# Nanobody variants against a bacterial mRNA interferase

The nanobody covered a surface of a bacterial mRNA interferase where helices, strands and loops meet, with hydrophobic side chains lying among acidic and basic ones. All structures and binding outcomes here were computed, not measured in the lab.

Target sequence: MTPHRFDIVLVNLDPVIGSEMAKKRPAVVVSASEMNAALDTVVVCPLTTKLHPGWRSRVQITSVGKRAEIAVDQIRAVSKRRIVRRLGKITAKSAAELQRAISEMYGEG

Starting nanobody: QLQLVETGGGLVKPGGSLRLSCVVSGFSISRAIMAWVRQAPGKELEWVSTIFVINGNAYYEDSVRGRFTISTDNAKNTLYLQMSSLKPEDTAVYYCARVKIFFFSSSGGLDPWGQGTQVTVSS

Here is the predicted structure of the unmutated complex.
């Protein structure tokens, strides 16, 4: 599937050891929608419930009524084939915070 | 002025190895997202590998996983692609590039690009 920037997607990030269930994590798509349409890879930041509120690489959000973080420090590229489904989209406020965090780490504006 | 210069291409037999280098000037790769892409004659651009230099996480296209390794030497501001077990289908011009997550260009979010180095895998 072709996601849009700031979509929350369920992604199969790593093969499961021993051929059992694949490890699936929600993640936020951060790559531009034009890149997502043109290439077979997208760039995502995983969501985690292992909270580190003092870390500047973490964006605090609420997901399904629970506290979570967008982990910019765990940014990675994944094949579109690893996207299981779209779960939703982050708020405009969270998108602004995420853009700031990425710009601080990678010098992008 | 931003500049990326690829070297290390050449003619190699199937099963052989090459190491491509990309010397970067004008920006530091240490906080960059860097990629190798390739284009075979008459084919579209193919994404080969990406490295998030700040944390060392690397991604590989499935057909090269286990055969290619992307790496950097931040002190030399240089990106590498170690290629082994080369196959004729790996024949292409290989480019290094910086990935721009938030800015799209005609190059699919790659800005800047190098001039490329030819890799030919043939008997």
């Amino acid at each position: 599937m072709t996601p849009h920037r700031f979509d929350i997607v369920l992604v199969n990030l790593d093969p499961v050891i021993g051929s059992e269930m694949a490890k699936k994590r929600p993640a936020v798509v951060v790559s531009a929608s034009e890149m997502n349409a043109a290439l077979d890879t997208v760039v995502v930041c995983p969501l985690t419930t292992k909270l580190h509120p003092g870390w500047r690489s973490r964006v605090q959000i609420t997901s399904v009524g629970k506290r979570a973080e967008i982990a910019v420090d765990q940014i990675r590229a994944v094949s579109k084939r690893r996207i299981v489904r779209r779960l939703g989209k982050i708020t405009a406020k969270s998108a602004a915070e995420l853009q700031r965090a990425i710009s601080e780490m990678y010098g992008e504006g | 002025q931003l500049q990326l210069v690829e070297t290390g291409g050449g003619l190699v037999k199937p099963g052989g190895s090459l190491r491509l280098s990309c010397v970067v000037s004008g920006f530091s790769i240490s906080r960059a997202i860097m990629a190798w892409v390739r284009q075979a004659p008459g084919k579209e651009l193919e994404w080969v590998s990406t490295i998030f230099v700040i944390n060392g996480n690397a991604y590989y296209e499935d057909s090269v996983r286990g055969r290619f390794t992307i790496s950097t030497d931040n002190a030399k501001n240089t990106l590498y692609l170690q290629m082994s077990s080369l196959k004729p289908e790996d024949t292409a011009v290989y480019y290094c590039a910086r990935v721009k997550i938030f800015f799209f260009s005609s190059s699919g979010g790659l800005d800047p690009w190098g001039q490329g180095t030819q890799v030919t895998v043939s008997s």

Numbering runs sequentially along each chain and follows no antibody scheme. Each mutant was compared with the parent, the best design up to that point, and mutations were carried forward only where stated.

## The CDR loops and the target's helices and strands

In terms of predicted binding, F104Y was neither a gain nor a loss relative to the parent. In CDR3, F104 had rested against target E34. The mutant could not be placed reliably, but tyrosine retains the aromatic ring, which may have been enough.

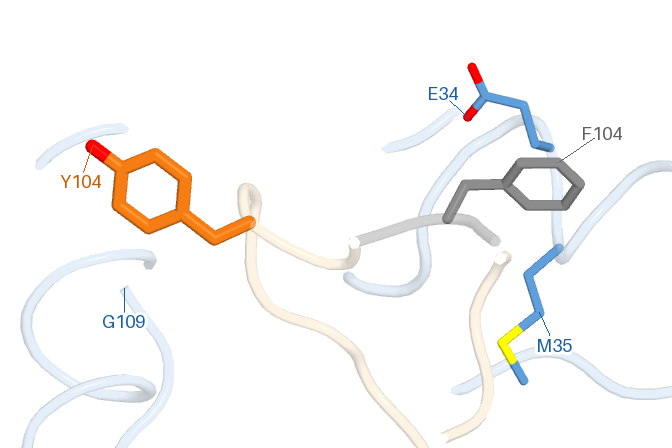
F104Y laid onto the parent's pose, with the old side chain gray, the new one orange and target E34, M35 and G109 blue. These views use one predicted model apiece and draw its polar contacts as dashes; the text goes by what most predictions agree on, which may be fewer bonds.

The F52Q/I54M mutant's predicted engagement with the target faded. In CDR2, F52 had packed against target V43, I75, R76 and A77, and I54 against target M105 and Y106. The new contacts were uncertain. A polar glutamine probably suited that largely nonpolar patch poorly, although the flexible methionine could also have contributed.

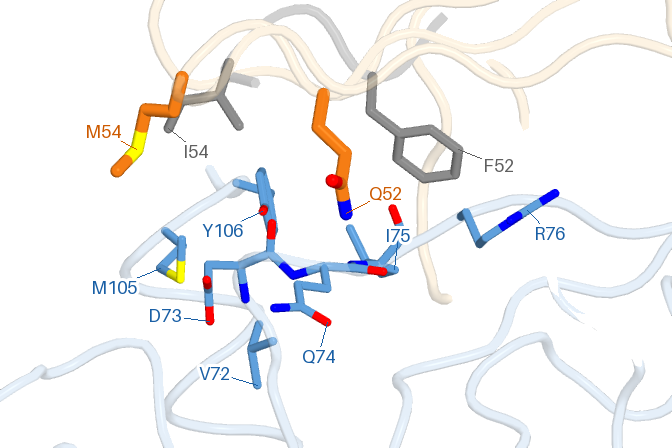
F52Q/I54M near target I75, R76, M105 and Y106.

After Y59V/F102R, the modelled interface was less stable. Binder Y59 had lain against target A77, and binder F102 among target R5, F6, Q99 and I102. No dependable pose emerged. Losing either ring, or bringing a positive charge near target R5, could have been responsible.

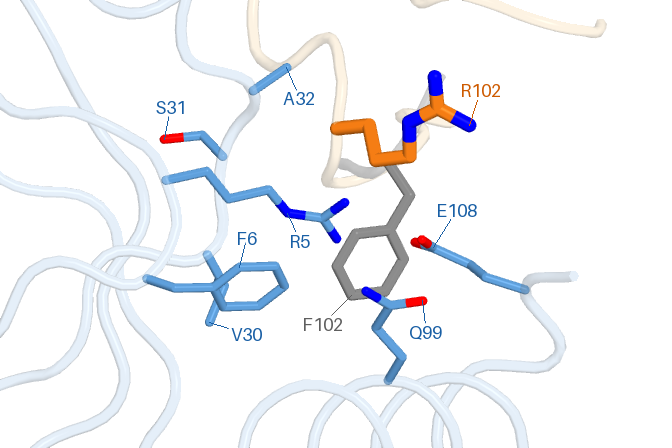
F102R with target R5, F6, Q99 and E108.

R31S/K100S was predicted to bind worse than the parent. R31, in CDR1, had hydrogen-bonded to the backbone of target E104 and M105, while K100, in CDR3, only grazed target E108. The mutant's geometry was unresolved, but the serines gave up both reach and positive charge beside an acidic stretch of the target.

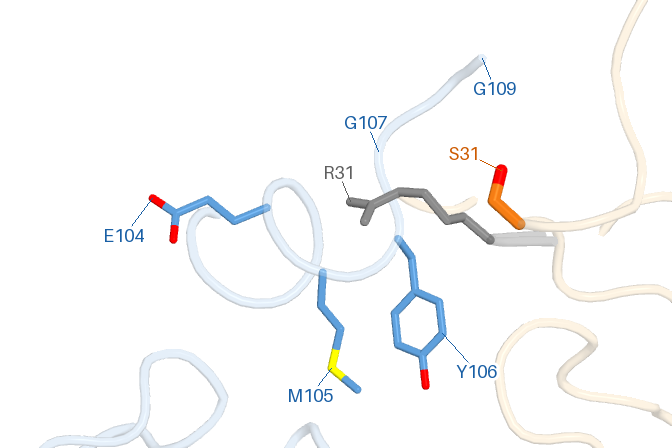
R31S beside target E104, M105 and Y106.

With F52Y, computed binding deteriorated. The only addition was a hydroxyl on the ring that had sat against target V43 and I75 through A77. Although the tyrosine's position was uncertain, the result suggested that this site had little room or no polar partner for it.

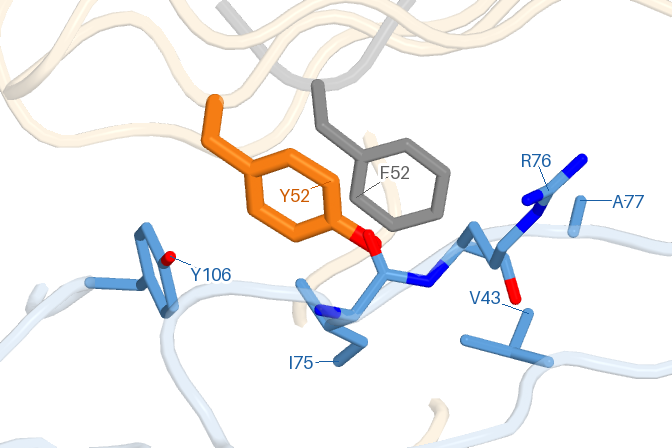
F52Y among target V43, I75, R76, A77 and Y106.

I33Q/F52Y was a step backward in predicted binding. I33, in CDR1, had offered a hydrophobic surface to target Y106, which glutamine would make more polar. No reliable pose was available, and since F52Y was unfavorable alone, the effect of I33Q remained unknown.

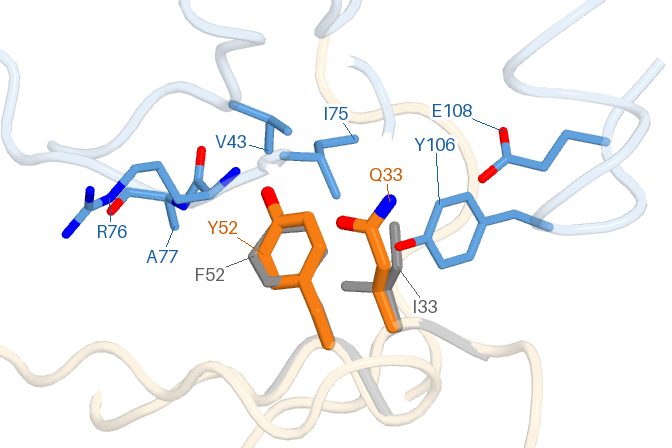
I33Q/F52Y laid onto the parent's pose, near target V43, I75 and Y106.

The N57S mutant's modelled engagement remained steady. N57, in CDR2, had only brushed target I75. The serine's contacts could not be established, but shortening so peripheral a side chain presumably cost little.

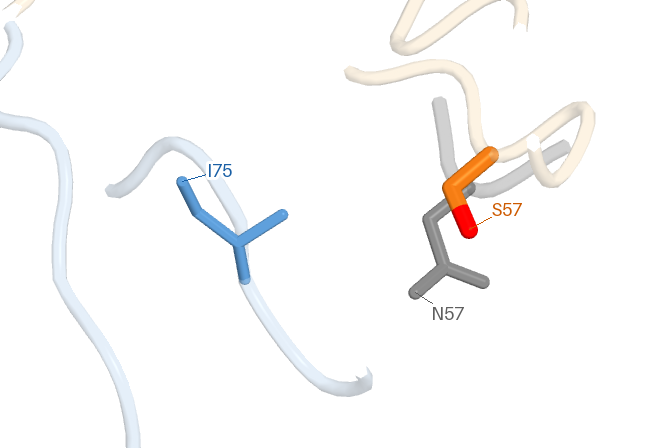
N57S next to target I75.

The interface after R31W/A32W was predicted to be less stable. These CDR1 mutations replaced the arginine that bonded to the target backbone and an alanine that lightly touched target Y106. Lost hydrogen bonds or crowding by adjacent indole rings could explain this, though there was no trustworthy pose to check.

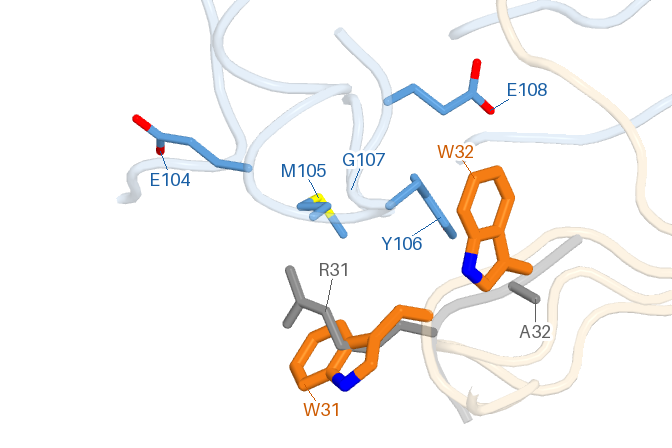
R31W/A32W laid onto the parent's pose, beside target E104 through E108.

Compared with the parent, R31M gave worse computed binding. Methionine might preserve arginine's packing against target M105, but its side chain cannot donate hydrogen bonds to the backbone of target E104 and M105. Despite an uncertain pose, this single mutation suggested that arginine's charged, hydrogen-bonding tip mattered.

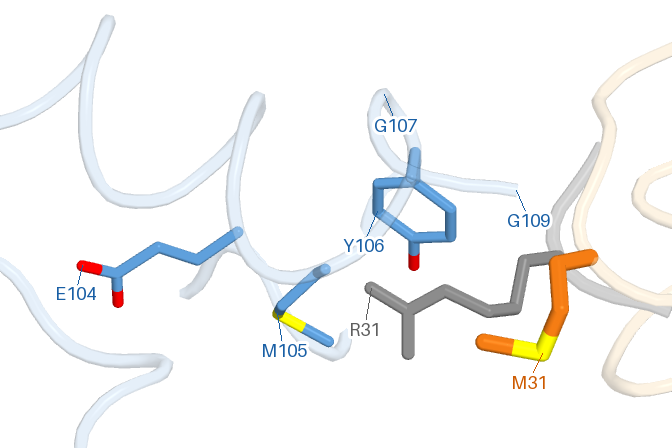
R31M near target E104, M105 and Y106.

With I33H/F52Q, predicted binding declined. Both mutations put polar groups where hydrophobic ones had met the target, at Y106 and at the patch around V43 and I75, respectively. The mutant's placement was unclear and the mutations' effects inseparable, but the result matched the earlier replacements of binder F52.

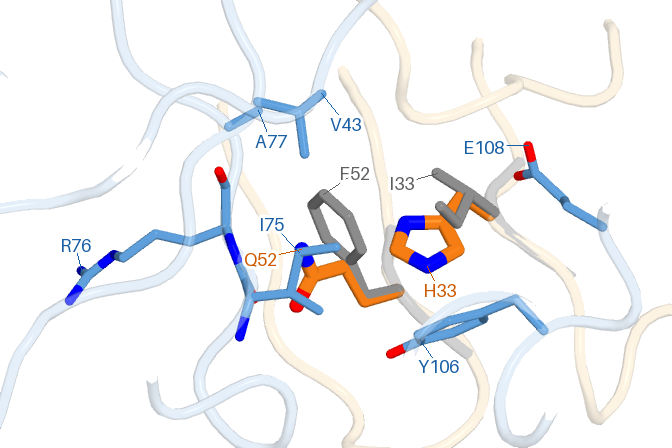
I33H/F52Q laid onto the parent's pose, with target V43, I75, A77 and Y106.

In terms of expected binding, Y59H/K100T was a step down from the parent. Histidine offered a smaller ring where tyrosine had covered target A77, and threonine removed a positive charge near target E108. Without a firm pose, neither could be singled out.

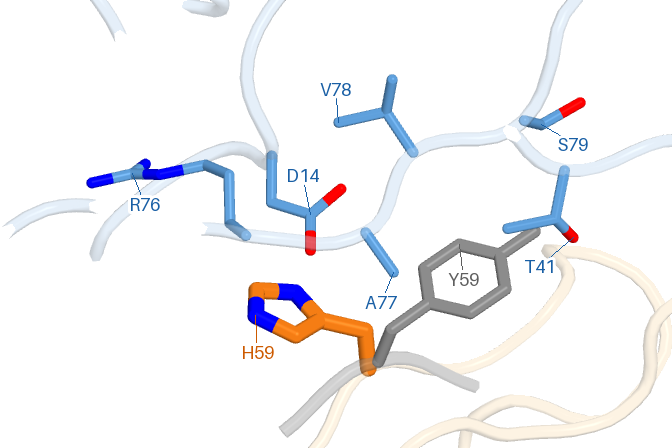
Y59H near target T41 and R76 through S79.

The R31N/Y59P mutant's predicted engagement weakened. Asparagine was probably too short to reproduce arginine's bonds to the target backbone. Proline removed the ring against target A77 and may have distorted the binder's own strand. Both explanations were tentative, as the complex was not modelled with confidence.

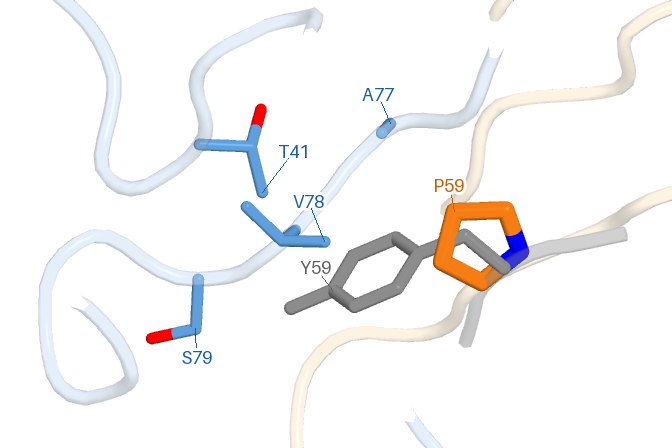
Y59P near target T41, A77, V78 and S79.

## CDR3 and the neighboring framework face

After I101L, the modelled interface was far more stable, and this mutant became the parent. Isoleucine had packed against target V30, S31 and E108, with its backbone bonding to target A32 and E108. Leucine kept the V30 and S31 contacts, reached target V43 and bonded through its backbone to target R5 instead.

Elsewhere, the backbone of framework W47 gained a hydrogen bond to target D40, binder E46 came near that same acidic residue, and binder N55 lost its bond to target D73. Moving the side-chain branch outward by one carbon may have improved the hydrophobic fit and let the nanobody settle differently.

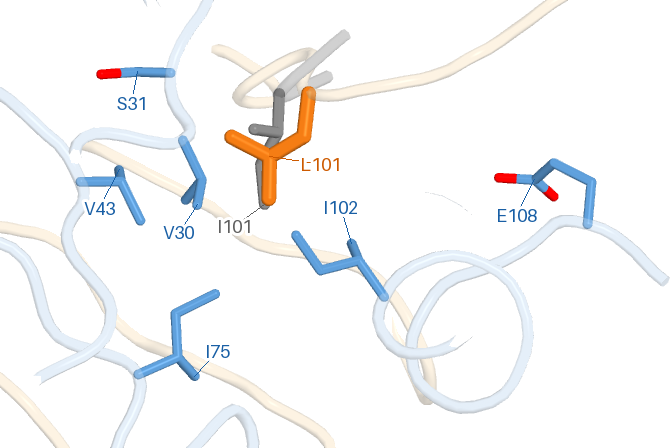
I101L among target V30, S31, V43, I75, I102 and E108.

F103K/S107R was predicted to bind better than the parent, and both mutations were kept. Binder F103 had by now only skimmed target E108. The lysine lightly touched target R5 and E108, while binder position 107 made no lasting contact before or after. Binder F102 traded packing against target R5 and Q99 for E108. Extra positive charge may have suited nearby acidic residues, but the contacts gave no clear explanation.

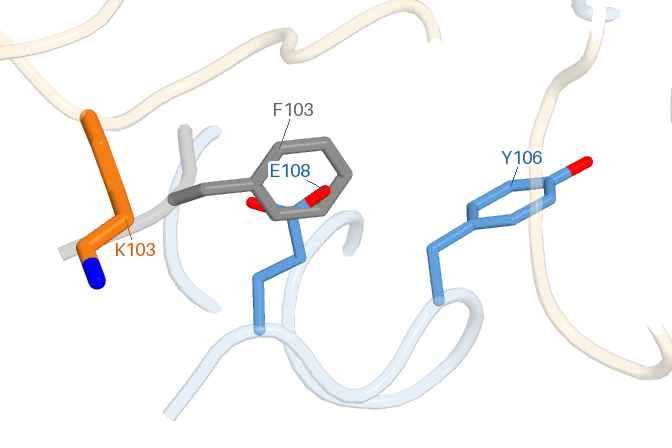
F103K beside target Y106 and E108.

With S106Y, computed binding held steady, and the parent was retained. Neither serine nor tyrosine at this CDR3 position touched the target consistently, which probably explained why the added bulk was tolerated. Binder F102 regained contact with target Q99 without evident benefit.

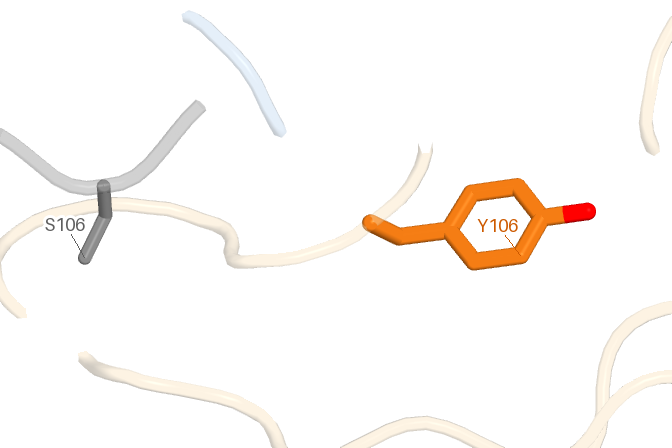
S106Y with the parent laid onto the mutant's pose and no target residue close enough to draw.

F102Y was neither a gain nor a loss in predicted binding and was not kept. Phenylalanine had packed against target I102, S103 and E108. Tyrosine lay against target Y106, G107 and E108 and hydrogen-bonded to the E108 backbone, while binder F104 picked up target E34. The new contacts apparently compensated for the old ones.

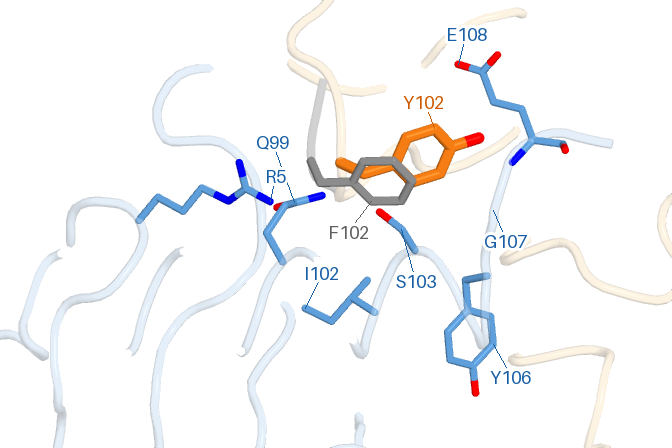
F102Y with target I102, S103, Y106, G107 and E108.

The Y59Q/G108K mutant's modelled engagement diminished. Glutamine kept tyrosine's contact with target R76 but exchanged packing against target A77 for a bond to its backbone. In CDR3, G108 had shared a backbone-to-backbone hydrogen bond with target M35, whereas lysine found no stable partner. Binder W47 also lost target V78. These losses may have outweighed binder F102's new contacts with target Q99 and E108, though neither mutation was tested alone.

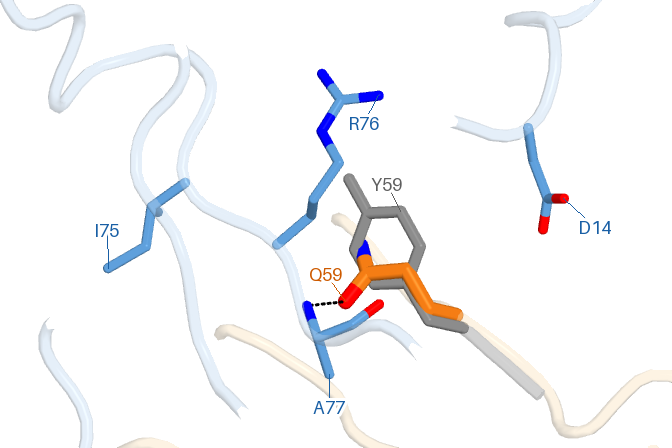
Y59Q near target D14, I75, R76 and A77.

The interface after V99I/K100V was predicted to be more stable, and both CDR3 mutations were carried forward. Isoleucine kept valine's contact with target M35 using a larger side chain, while V100 gave up lysine's salt bridge to target E108 and scarcely reached it. Framework D62 gained packing and a salt bridge with target R81. The backbone of binder L101 bonded to target E108, against which binder F102 stopped packing. Fuller packing or these rearrangements could have repaid the lost salt bridge, but neither mutation could be credited alone.

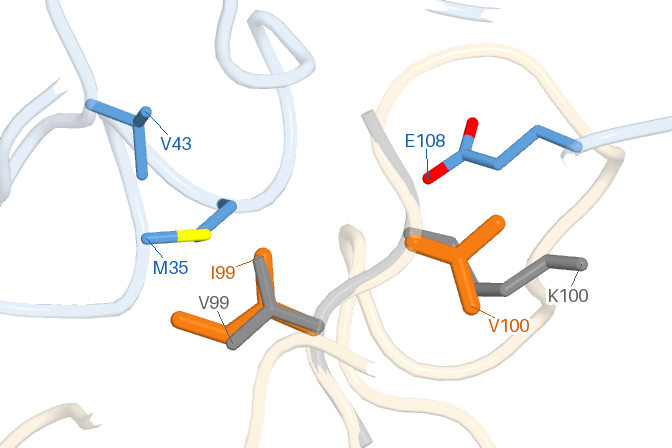
V99I/K100V with target M35, V43 and E108.

## The whole interface

The best design carried V99I/K100V/L101 at the start of CDR3 and K103 and R107 further along, giving the full mutation set V99I/K100V/I101L/F103K/S107R. It was predicted to bind far better than the starting nanobody, and its interface was modelled with confidence.

Final sequence: QLQLVETGGGLVKPGGSLRLSCVVSGFSISRAIMAWVRQAPGKELEWVSTIFVINGNAYYEDSVRGRFTISTDNAKNTLYLQMSSLKPEDTAVYYCARIVLFKFSSRGGLDPWGQGTQVTVSS

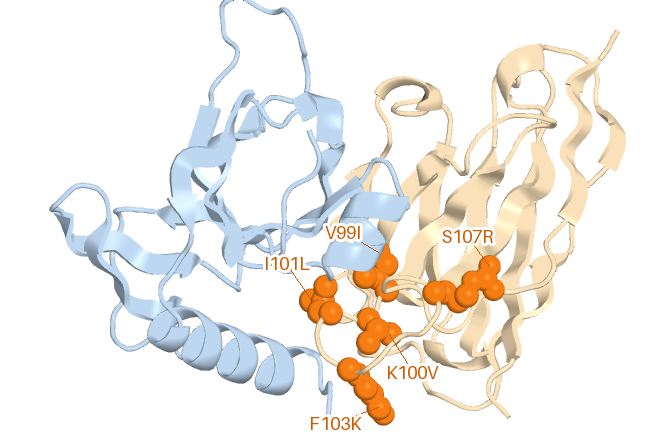
The final complex, with the target pale blue, the binder pale orange and side chains that differ from the start as orange spheres.

The predictions favored a hydrophobic center, most clearly leucine at binder position 101 against target V30, S31 and V43, and phenylalanine at 52 against target V43 and I75 through A77. They also favored arginine at 31, bonding to the backbone of target E104 and M105. Either phenylalanine or tyrosine served at binder positions 102 and 104.

Around that center, the best model placed binder I33 and I54 on target Y106, Y59 on target R76 and A77, and I99 and G108 at target M35. The framework contributed W47 against target T41, V78 and S79, and acidic E61 and D62 at the basic patch of target R81 and R82. Aliphatic residues at binder 99 and 100, and basic ones at 103 and 107, were favored as pairs.

The predictions argued against replacing binder R31 or making F52 more polar, even by a hydroxyl. Replacing binder I33, I54, Y59 or G108, enlarging A32 or putting arginine at 102 also looked unfavorable, although that evidence came only from combined mutations.